# Fitting a nanobody to a nucleotidyl transferase domain

A surface that mixes exposed strand backbone, nonpolar side chains and charged groups poses a chemical problem: a binder must repay the cost of displacing water from the polar atoms while fitting closely against the oily ones. This site lies on a polymerase nucleotidyl transferase domain-containing protein from Pseudomonadota, and the binder is a 122-residue nanobody (VHH).

Target sequence: MSSDSDRPALHLPARYLAIVKDILRRYLPHAEVWAYGSRVNGDHYDASDLDLVVRQPDDLTRRQPDLDEIAAAFSDSDLPILVQIVDWARIPDAFREEIEAGYMVLQRVDSSTLSPPASSTPTSAPCRSSGR

Starting nanobody: QWQLVESGGGLVQAGGSLRLSCTASGFSVRSYIMGWYRQTAGNEREWVAAIINRDFPYYADSVKGRFTISRDNAKNTVYLQMNSLKPEDTAVYYCAANRVWIGGEIDSSTYWGQGTPVTVSS

All structures and binding effects described here are computed, and none has been measured. Each variant is compared with its parent, the best design up to that point. Numbering runs sequentially along each chain and follows no antibody scheme. Substitutions are always in the nanobody, whose binding loops are CDR1, CDR2 and CDR3.

## 1. Positions 56 and 99

What does changing Phe56 to Val and Arg99 to Tyr do to the predicted strength of the complex?

It weakens it greatly. In the parent, Phe56 in CDR2 rests against target Pro92, Ala94 and Phe95, while Arg99 in CDR3 lies on target Leu82 and pairs its backbone with target Ile85. The variant cannot be placed reliably, and this result alone cannot divide the blame.

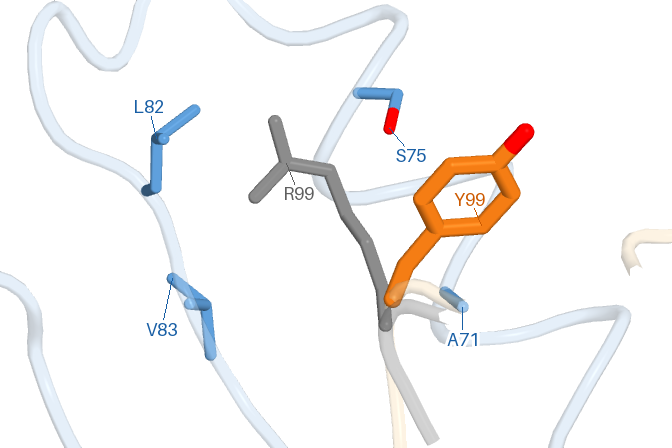
Arg99 to Tyr is laid onto the parent's pose, with the old side chain gray, the new one orange, and target Ala71, Ser75, Leu82 and Val83 blue. Dashes in these pictures mark polar contacts in a single prediction; the text counts only contacts that most of the models share.

## 2. Position 103

Does Gly103 to Tyr improve the modelled affinity?

No, modelled affinity drops. Gly103 in CDR3 only grazes target Arg90, and the variant has no dependable pose. The loop may need glycine's flexibility or lack room for a ring, but the contacts do not settle this.

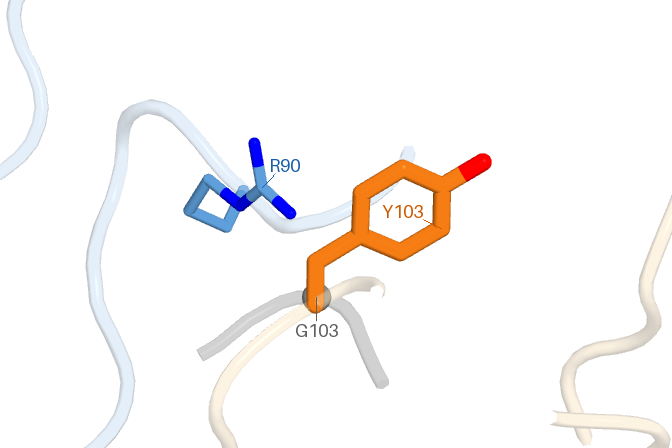
Gly103 to Tyr is overlaid on the parent's pose beside target Arg90.

## 3. Position 99

What is the expected effect of Arg99 to Tyr alone?

It is expected to diminish binding. The model is too uncertain to show whether tyrosine keeps arginine's contacts with target Leu82 and Ile85. The loss is smaller than in variant 1, suggesting that Phe56 to Val does additional harm there.

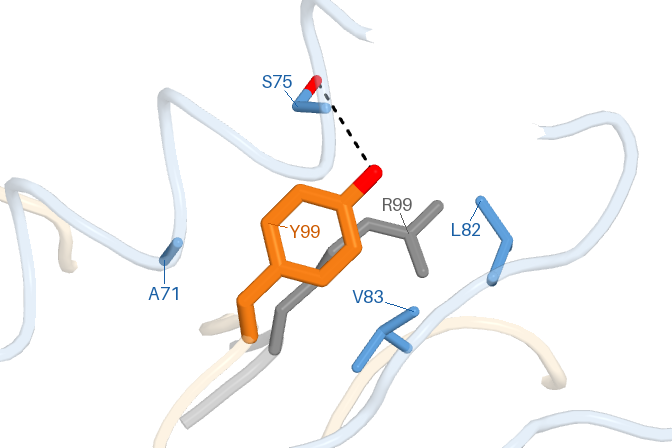
Arg99 to Tyr appears with target Ala71, Ser75, Leu82 and Val83.

## 4. Positions 54 and 56

Is the variant with Arg54 to Lys and Phe56 to Val predicted to outperform the parent?

No, it falls far behind, with no trustworthy pose. The parent's Arg54 in CDR2 forms salt bridges with target Asp49 and Asp51. Lysine keeps the charge but lacks arginine's broad hydrogen-bonding head, and valine offers less surface than phenylalanine to target Pro92, Ala94 and Phe95. Either could contribute.

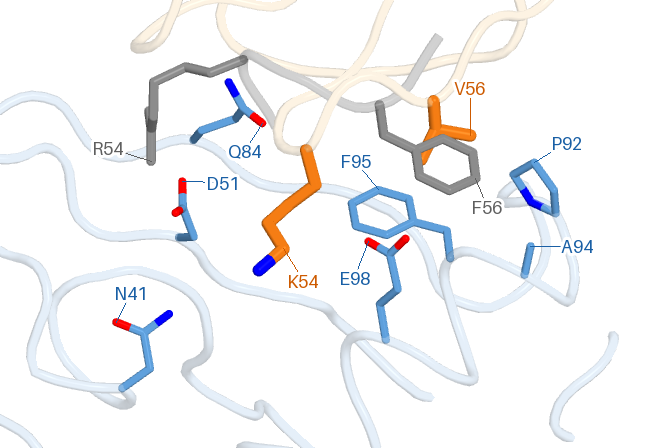
Arg54 to Lys and Phe56 to Val are shown with target residues including Asp51, Pro92 and Phe95.

## 5. Position 99

What does Arg99 to Leu do to the computed strength of the complex?

It strengthens it greatly, and this variant becomes the parent. Like arginine, leucine sits against target Leu82 and makes a backbone hydrogen bond with target Ile85. Binder Tyr32 now meets Leu82 too, although salt bridges are lost from binder Arg54 to target Asp51 and from binder Glu105 to target Arg90.

A branched aliphatic side chain probably suits this nonpolar spot because it has no charge to strip of water. Shape seems to matter as well, since uncharged tyrosine fares worse than arginine.

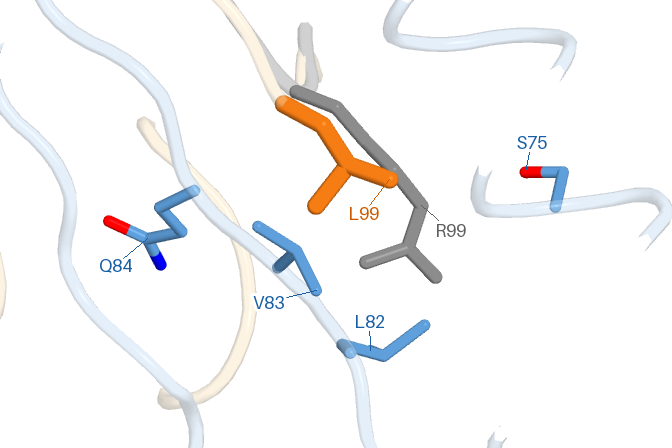
Arg99 to Leu is drawn among target Ser75, Leu82, Val83 and Gln84.

## 6. Positions 58 and 103

Do Tyr58 to Val and Gly103 to Tyr improve the predicted affinity?

No, it drops sharply. The parent's Tyr58 in CDR2 leans on target Pro92, and its Gly103 skims target Arg90. The variant's placement is uncertain. Losing a ring against proline may hurt, but Gly103 to Tyr is already unfavorable alone in an earlier parent, so valine's share is unknown.

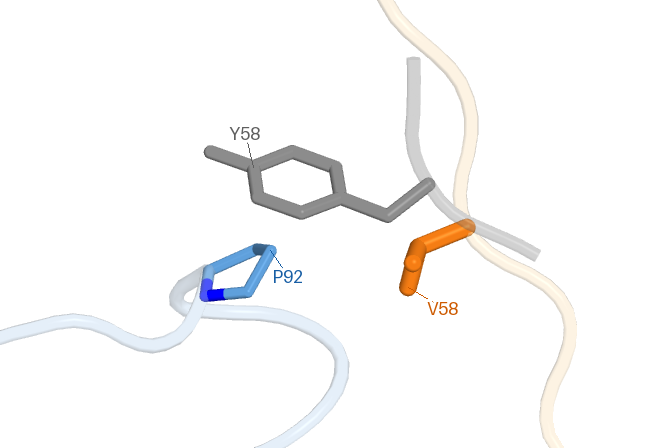
Tyr58 to Val is shown beside target Pro92.

## 7. Positions 52 and 107

What is the expected effect of Ile52 to Leu with Asp107 to Ser?

The pair is expected to enhance binding, and both substitutions are carried forward. Position 52 in CDR2 contacts target Phe95 before and after. In CDR3, Asp107 sits close to the like charge of target Asp68, whereas serine hydrogen-bonds to it. Binder Asn53 also gains contact with target Asp51 and Gln84, including a hydrogen bond to the latter. Relief of repulsion is a plausible explanation, though neither substitution is tested alone.

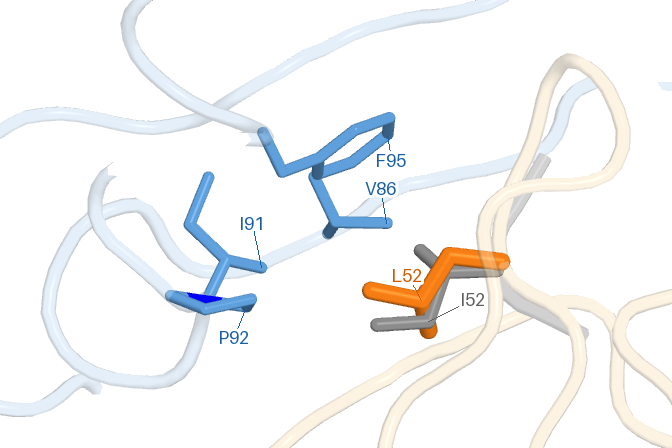
Ile52 to Leu appears with target Val86, Ile91, Pro92 and Phe95.

## 8. Position 102

Does the Ile102 to Asn variant outperform the parent in predicted binding?

Yes, and it becomes the new parent. Ile102 in CDR3 touches target Leu67 and hydrogen-bonds through its backbone to target Arg90, while asparagine only brushes Arg90. Binder Ser109 gains a hydrogen bond to target Asp68. The bridge from binder Glu105 to target Arg90, which comes and goes between models, is lost. The thinner contacts at 102 do not explain the gain; perhaps the loop settles better against Asp68.

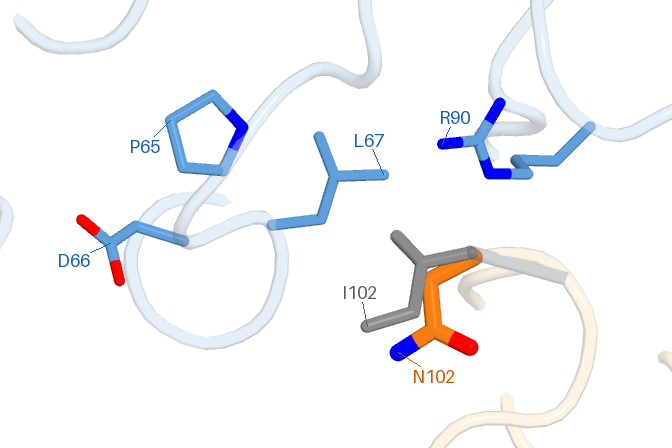
Ile102 to Asn is drawn with target Pro65, Asp66, Leu67 and Arg90.

## 9. Position 53

What does Asn53 to Gly do to the modelled strength of the complex?

Nothing notable, so the parent keeps Asn53. This CDR2 residue fits against target Tyr36, Asp51 and Phe95 and hydrogen-bonds to Asp51, whereas glycine scarcely reaches Phe95. Binder Ile33 gains contact with target Gln84, and binder Ser108 and Ser109 lose hydrogen bonds to target Asp68. The contacts would suggest a loss, a reminder that a well-connected side chain can be dispensable.

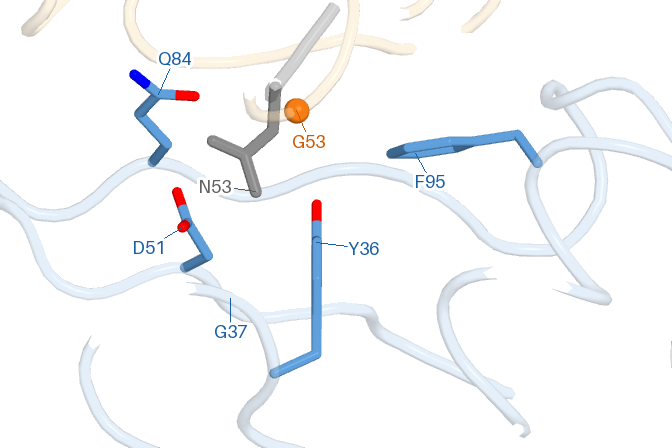
Asn53 to Gly is shown among target Tyr36, Gly37, Asp51, Gln84 and Phe95.

## 10. Positions 99 and 107

Do Leu99 to His and Ser107 to Arg improve the computed affinity?

No, it falls steeply. Histidine keeps the backbone bond to target Ile85 but loses leucine's contact with target Leu82. Arginine replaces serine's hydrogen bond to target Asp68 with a salt bridge, while binder Ser108 loses its bonds to that aspartate. The new charge pair does not rescue the variant, and either substitution could be responsible.

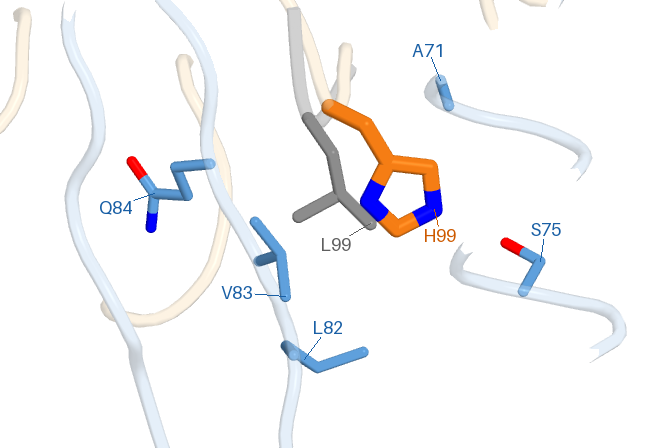
Leu99 to His appears with target Ala71, Ser75, Leu82, Val83 and Gln84.

## 11. Position 33

What is the expected effect of Ile33 to Asp?

It is expected to diminish binding greatly, and no reliable pose emerges. Ile33 in CDR1 makes only glancing contact with target Gln84, Ile85 and Val86. A carboxylate may be poorly solvated beside this strand, or isoleucine may support the nanobody's own loops.

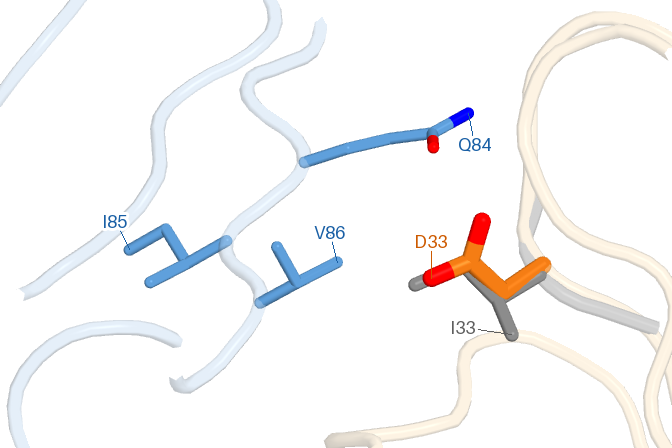
Ile33 to Asp is laid onto the parent's pose near target Gln84, Ile85 and Val86.

## 12. Positions 31 and 99

Is the variant with Ser31 to Tyr and Leu99 to Phe predicted to outperform the parent?

No, it underperforms by a wide margin. Position 31 in CDR1 keeps its backbone bond to target Gln84 and adds contact with target Leu82. Phenylalanine preserves leucine's contacts with target Leu82 and Ile85. These contacts do not explain the loss, though the rings might crowd the space around Leu82.

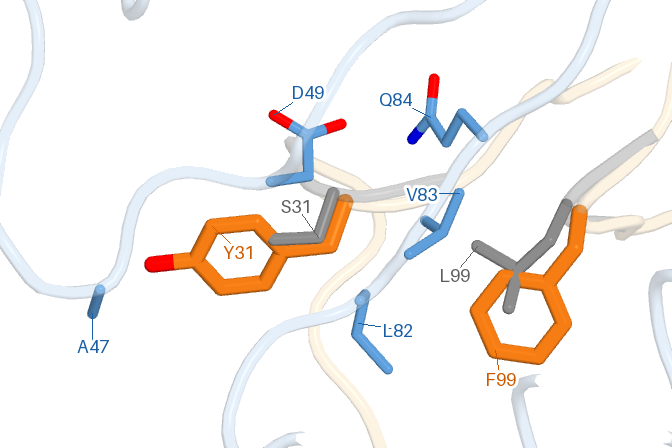
Ser31 to Tyr and Leu99 to Phe are drawn with target residues including Leu82, Val83 and Gln84.

## 13. Positions 32 and 108

What do Tyr32 to Ser and Ser108 to Lys do to the predicted strength of the complex?

They weaken it greatly. Tyr32 in CDR1 covers target Leu82, while serine merely grazes target Gln84. In CDR3, Lys108 retains the backbone hydrogen bond to target Asp68 but loses the one from serine's hydroxyl, and it forms no salt bridge. Both losses may matter.

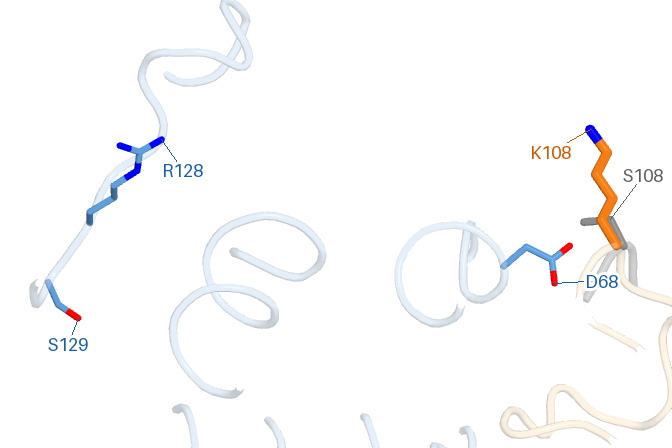
Ser108 to Lys is shown with target Asp68, Arg128 and Ser129.

## 14. Positions 56 and 102

Do Phe56 to Arg and Asn102 to Val improve the modelled affinity?

No, it drops sharply. Arginine stays against target Phe95 and Glu98, forming a salt bridge with the latter, but gives up the ring's contacts with target Pro92 and Ala94. Valine restores contact with target Leu67 and a backbone bond to target Arg90, which binder Glu105 bridges again. Earlier variants hint that both Phe56 and Asn102 are preferred, so neither substitution can take all the blame.

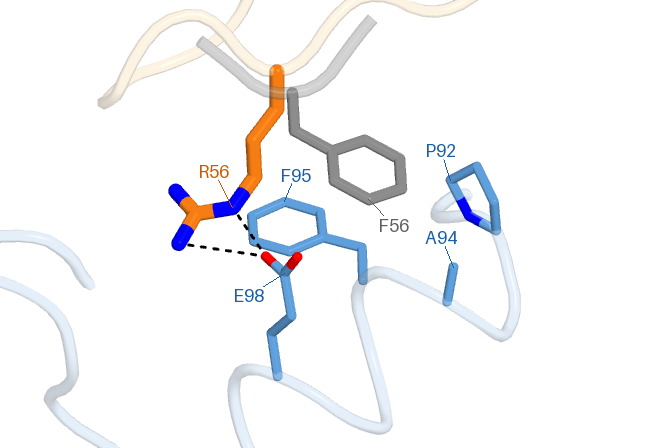
Phe56 to Arg appears beside target Pro92, Ala94, Phe95 and Glu98.

## 15. Position 105

What is the expected effect of Glu105 to Asp?

It is expected to leave binding about the same, and Glu105 stays. Either acid at this CDR3 position forms a salt bridge with target Arg63, whose flexible side chain can probably accommodate the shorter reach.

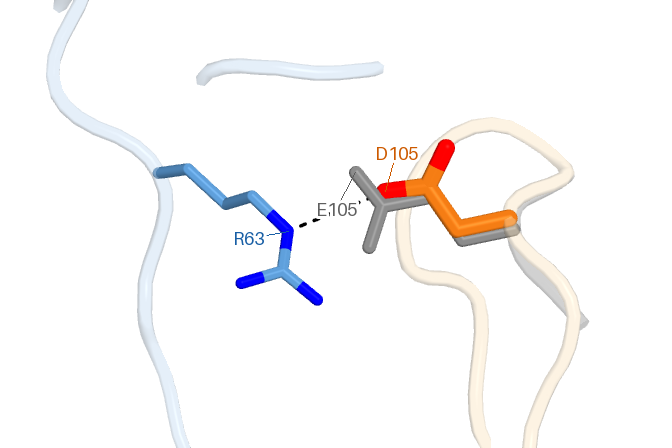
Glu105 to Asp is drawn next to target Arg63.

## 16. Positions 54 and 58

Does the variant with Arg54 to Asn and Tyr58 to Trp outperform the parent in computed binding?

No, it underperforms. In this parent Arg54 only skims target Asn41 and Asp43, and asparagine has similarly faint contact with target Glu98. Tryptophan rests on target Pro92 as tyrosine does. The contacts offer no clear cause, although lost positive charge or added bulk could play a part.

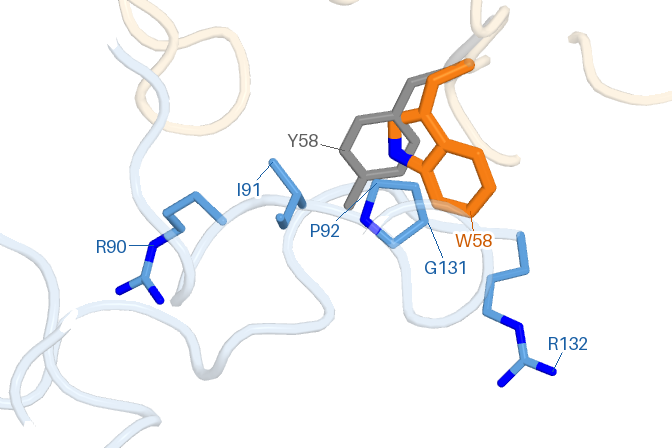
Tyr58 to Trp is shown with target residues including Arg90, Ile91 and Pro92.

## 17. Positions 58 and 108

What do Tyr58 to Asp and Ser108 to Gly do to the modelled strength of the complex?

They weaken it greatly. Aspartate still meets target Pro92, but a small charged group is probably a poor substitute for an aromatic face. Glycine loses serine's hydrogen bonds to target Asp68, and binder Leu99 slips off target Leu82. The disturbance seems to spread, and its source is not isolated.

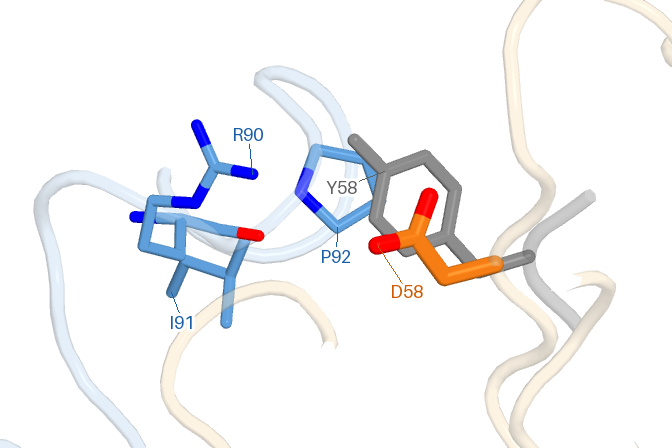
Tyr58 to Asp appears with target Arg90, Ile91 and Pro92.

## 18. Positions 33 and 106

Do Ile33 to Glu and Ile106 to Tyr improve the predicted affinity?

No, it falls steeply. Glutamate loses Ile33's light touch on the target strand, and position 106 in CDR3 has no consistent target contact before or after. Binder Arg30 gains contacts with target Asp49, Leu82 and Gln84, but binder Tyr32 and Leu99 leave Leu82, and binder Asn53 loses its hydrogen bond to target Asp51. Together with variant 11, this suggests that an acid at 33 is disruptive, although Tyr106 may contribute.

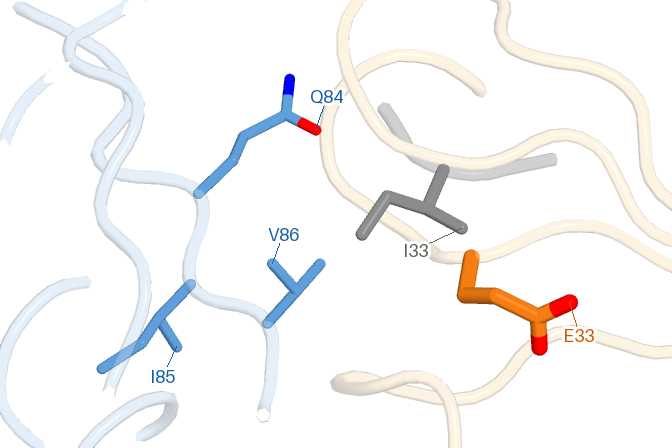
Ile33 to Glu is drawn near target Gln84, Ile85 and Val86.

## What this target wants from a binder

The best design overall is variant 8, which carries Ile52 to Leu, Arg99 to Leu, Ile102 to Asn and Asp107 to Ser. It ranks far above the start in predicted binding, and its interface is modelled with confidence.

Final nanobody: QWQLVESGGGLVQAGGSLRLSCTASGFSVRSYIMGWYRQTAGNEREWVAAILNRDFPYYADSVKGRFTISRDNAKNTVYLQMNSLKPEDTAVYYCAANLVWNGGEISSSTYWGQGTPVTVSS

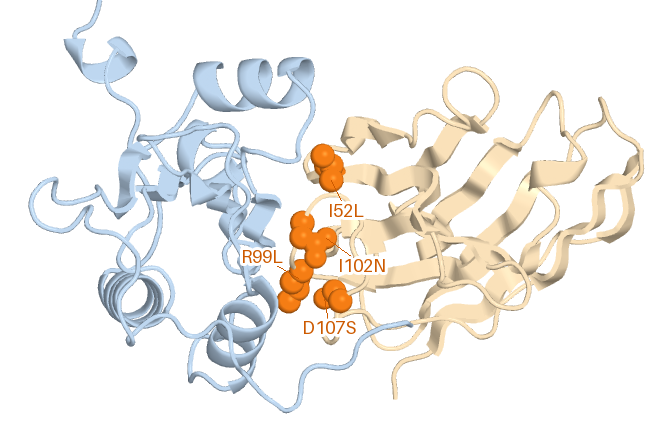
The whole final complex shows the target in pale blue and the binder in pale orange, with side chains that differ from the start as orange spheres.

The predictions favor a CDR3 that pairs with the target's strand, through the backbones of binder Leu99 and Trp101 with target Ile85 and, for Trp101, Asp87. Nonpolar contacts surround this pairing: binder Leu99 and Tyr32 cover target Leu82, binder Val100 meets target Leu67 and Ala71, and binder Trp101 lies on target Val86. Leucine at 99 has the clearest support, while Val100 and Trp101 are never varied.

In CDR2, the favored design sets Leu52, Phe56 and Tyr58 against the patch around target Pro92 and Phe95, though the evidence comes from paired substitutions. Around target Asp68, the predictions favor small neutral hydrogen-bond donors, here binder Ser107, Ser108 and Ser109. They prefer asparagine to isoleucine at binder position 102, accept either acid at 105 opposite target Arg63, and tolerate glycine at 53.

Within the binder, the predictions argue against an acid at 33, tyrosine at 103, and arginine or tyrosine at 99. Less directly, they disfavor other rings at 99, an acid at 107, and losing the rings at 32, 56 or 58. An added salt bridge is no guarantee of better predicted binding, especially when nonpolar contacts are lost along with it.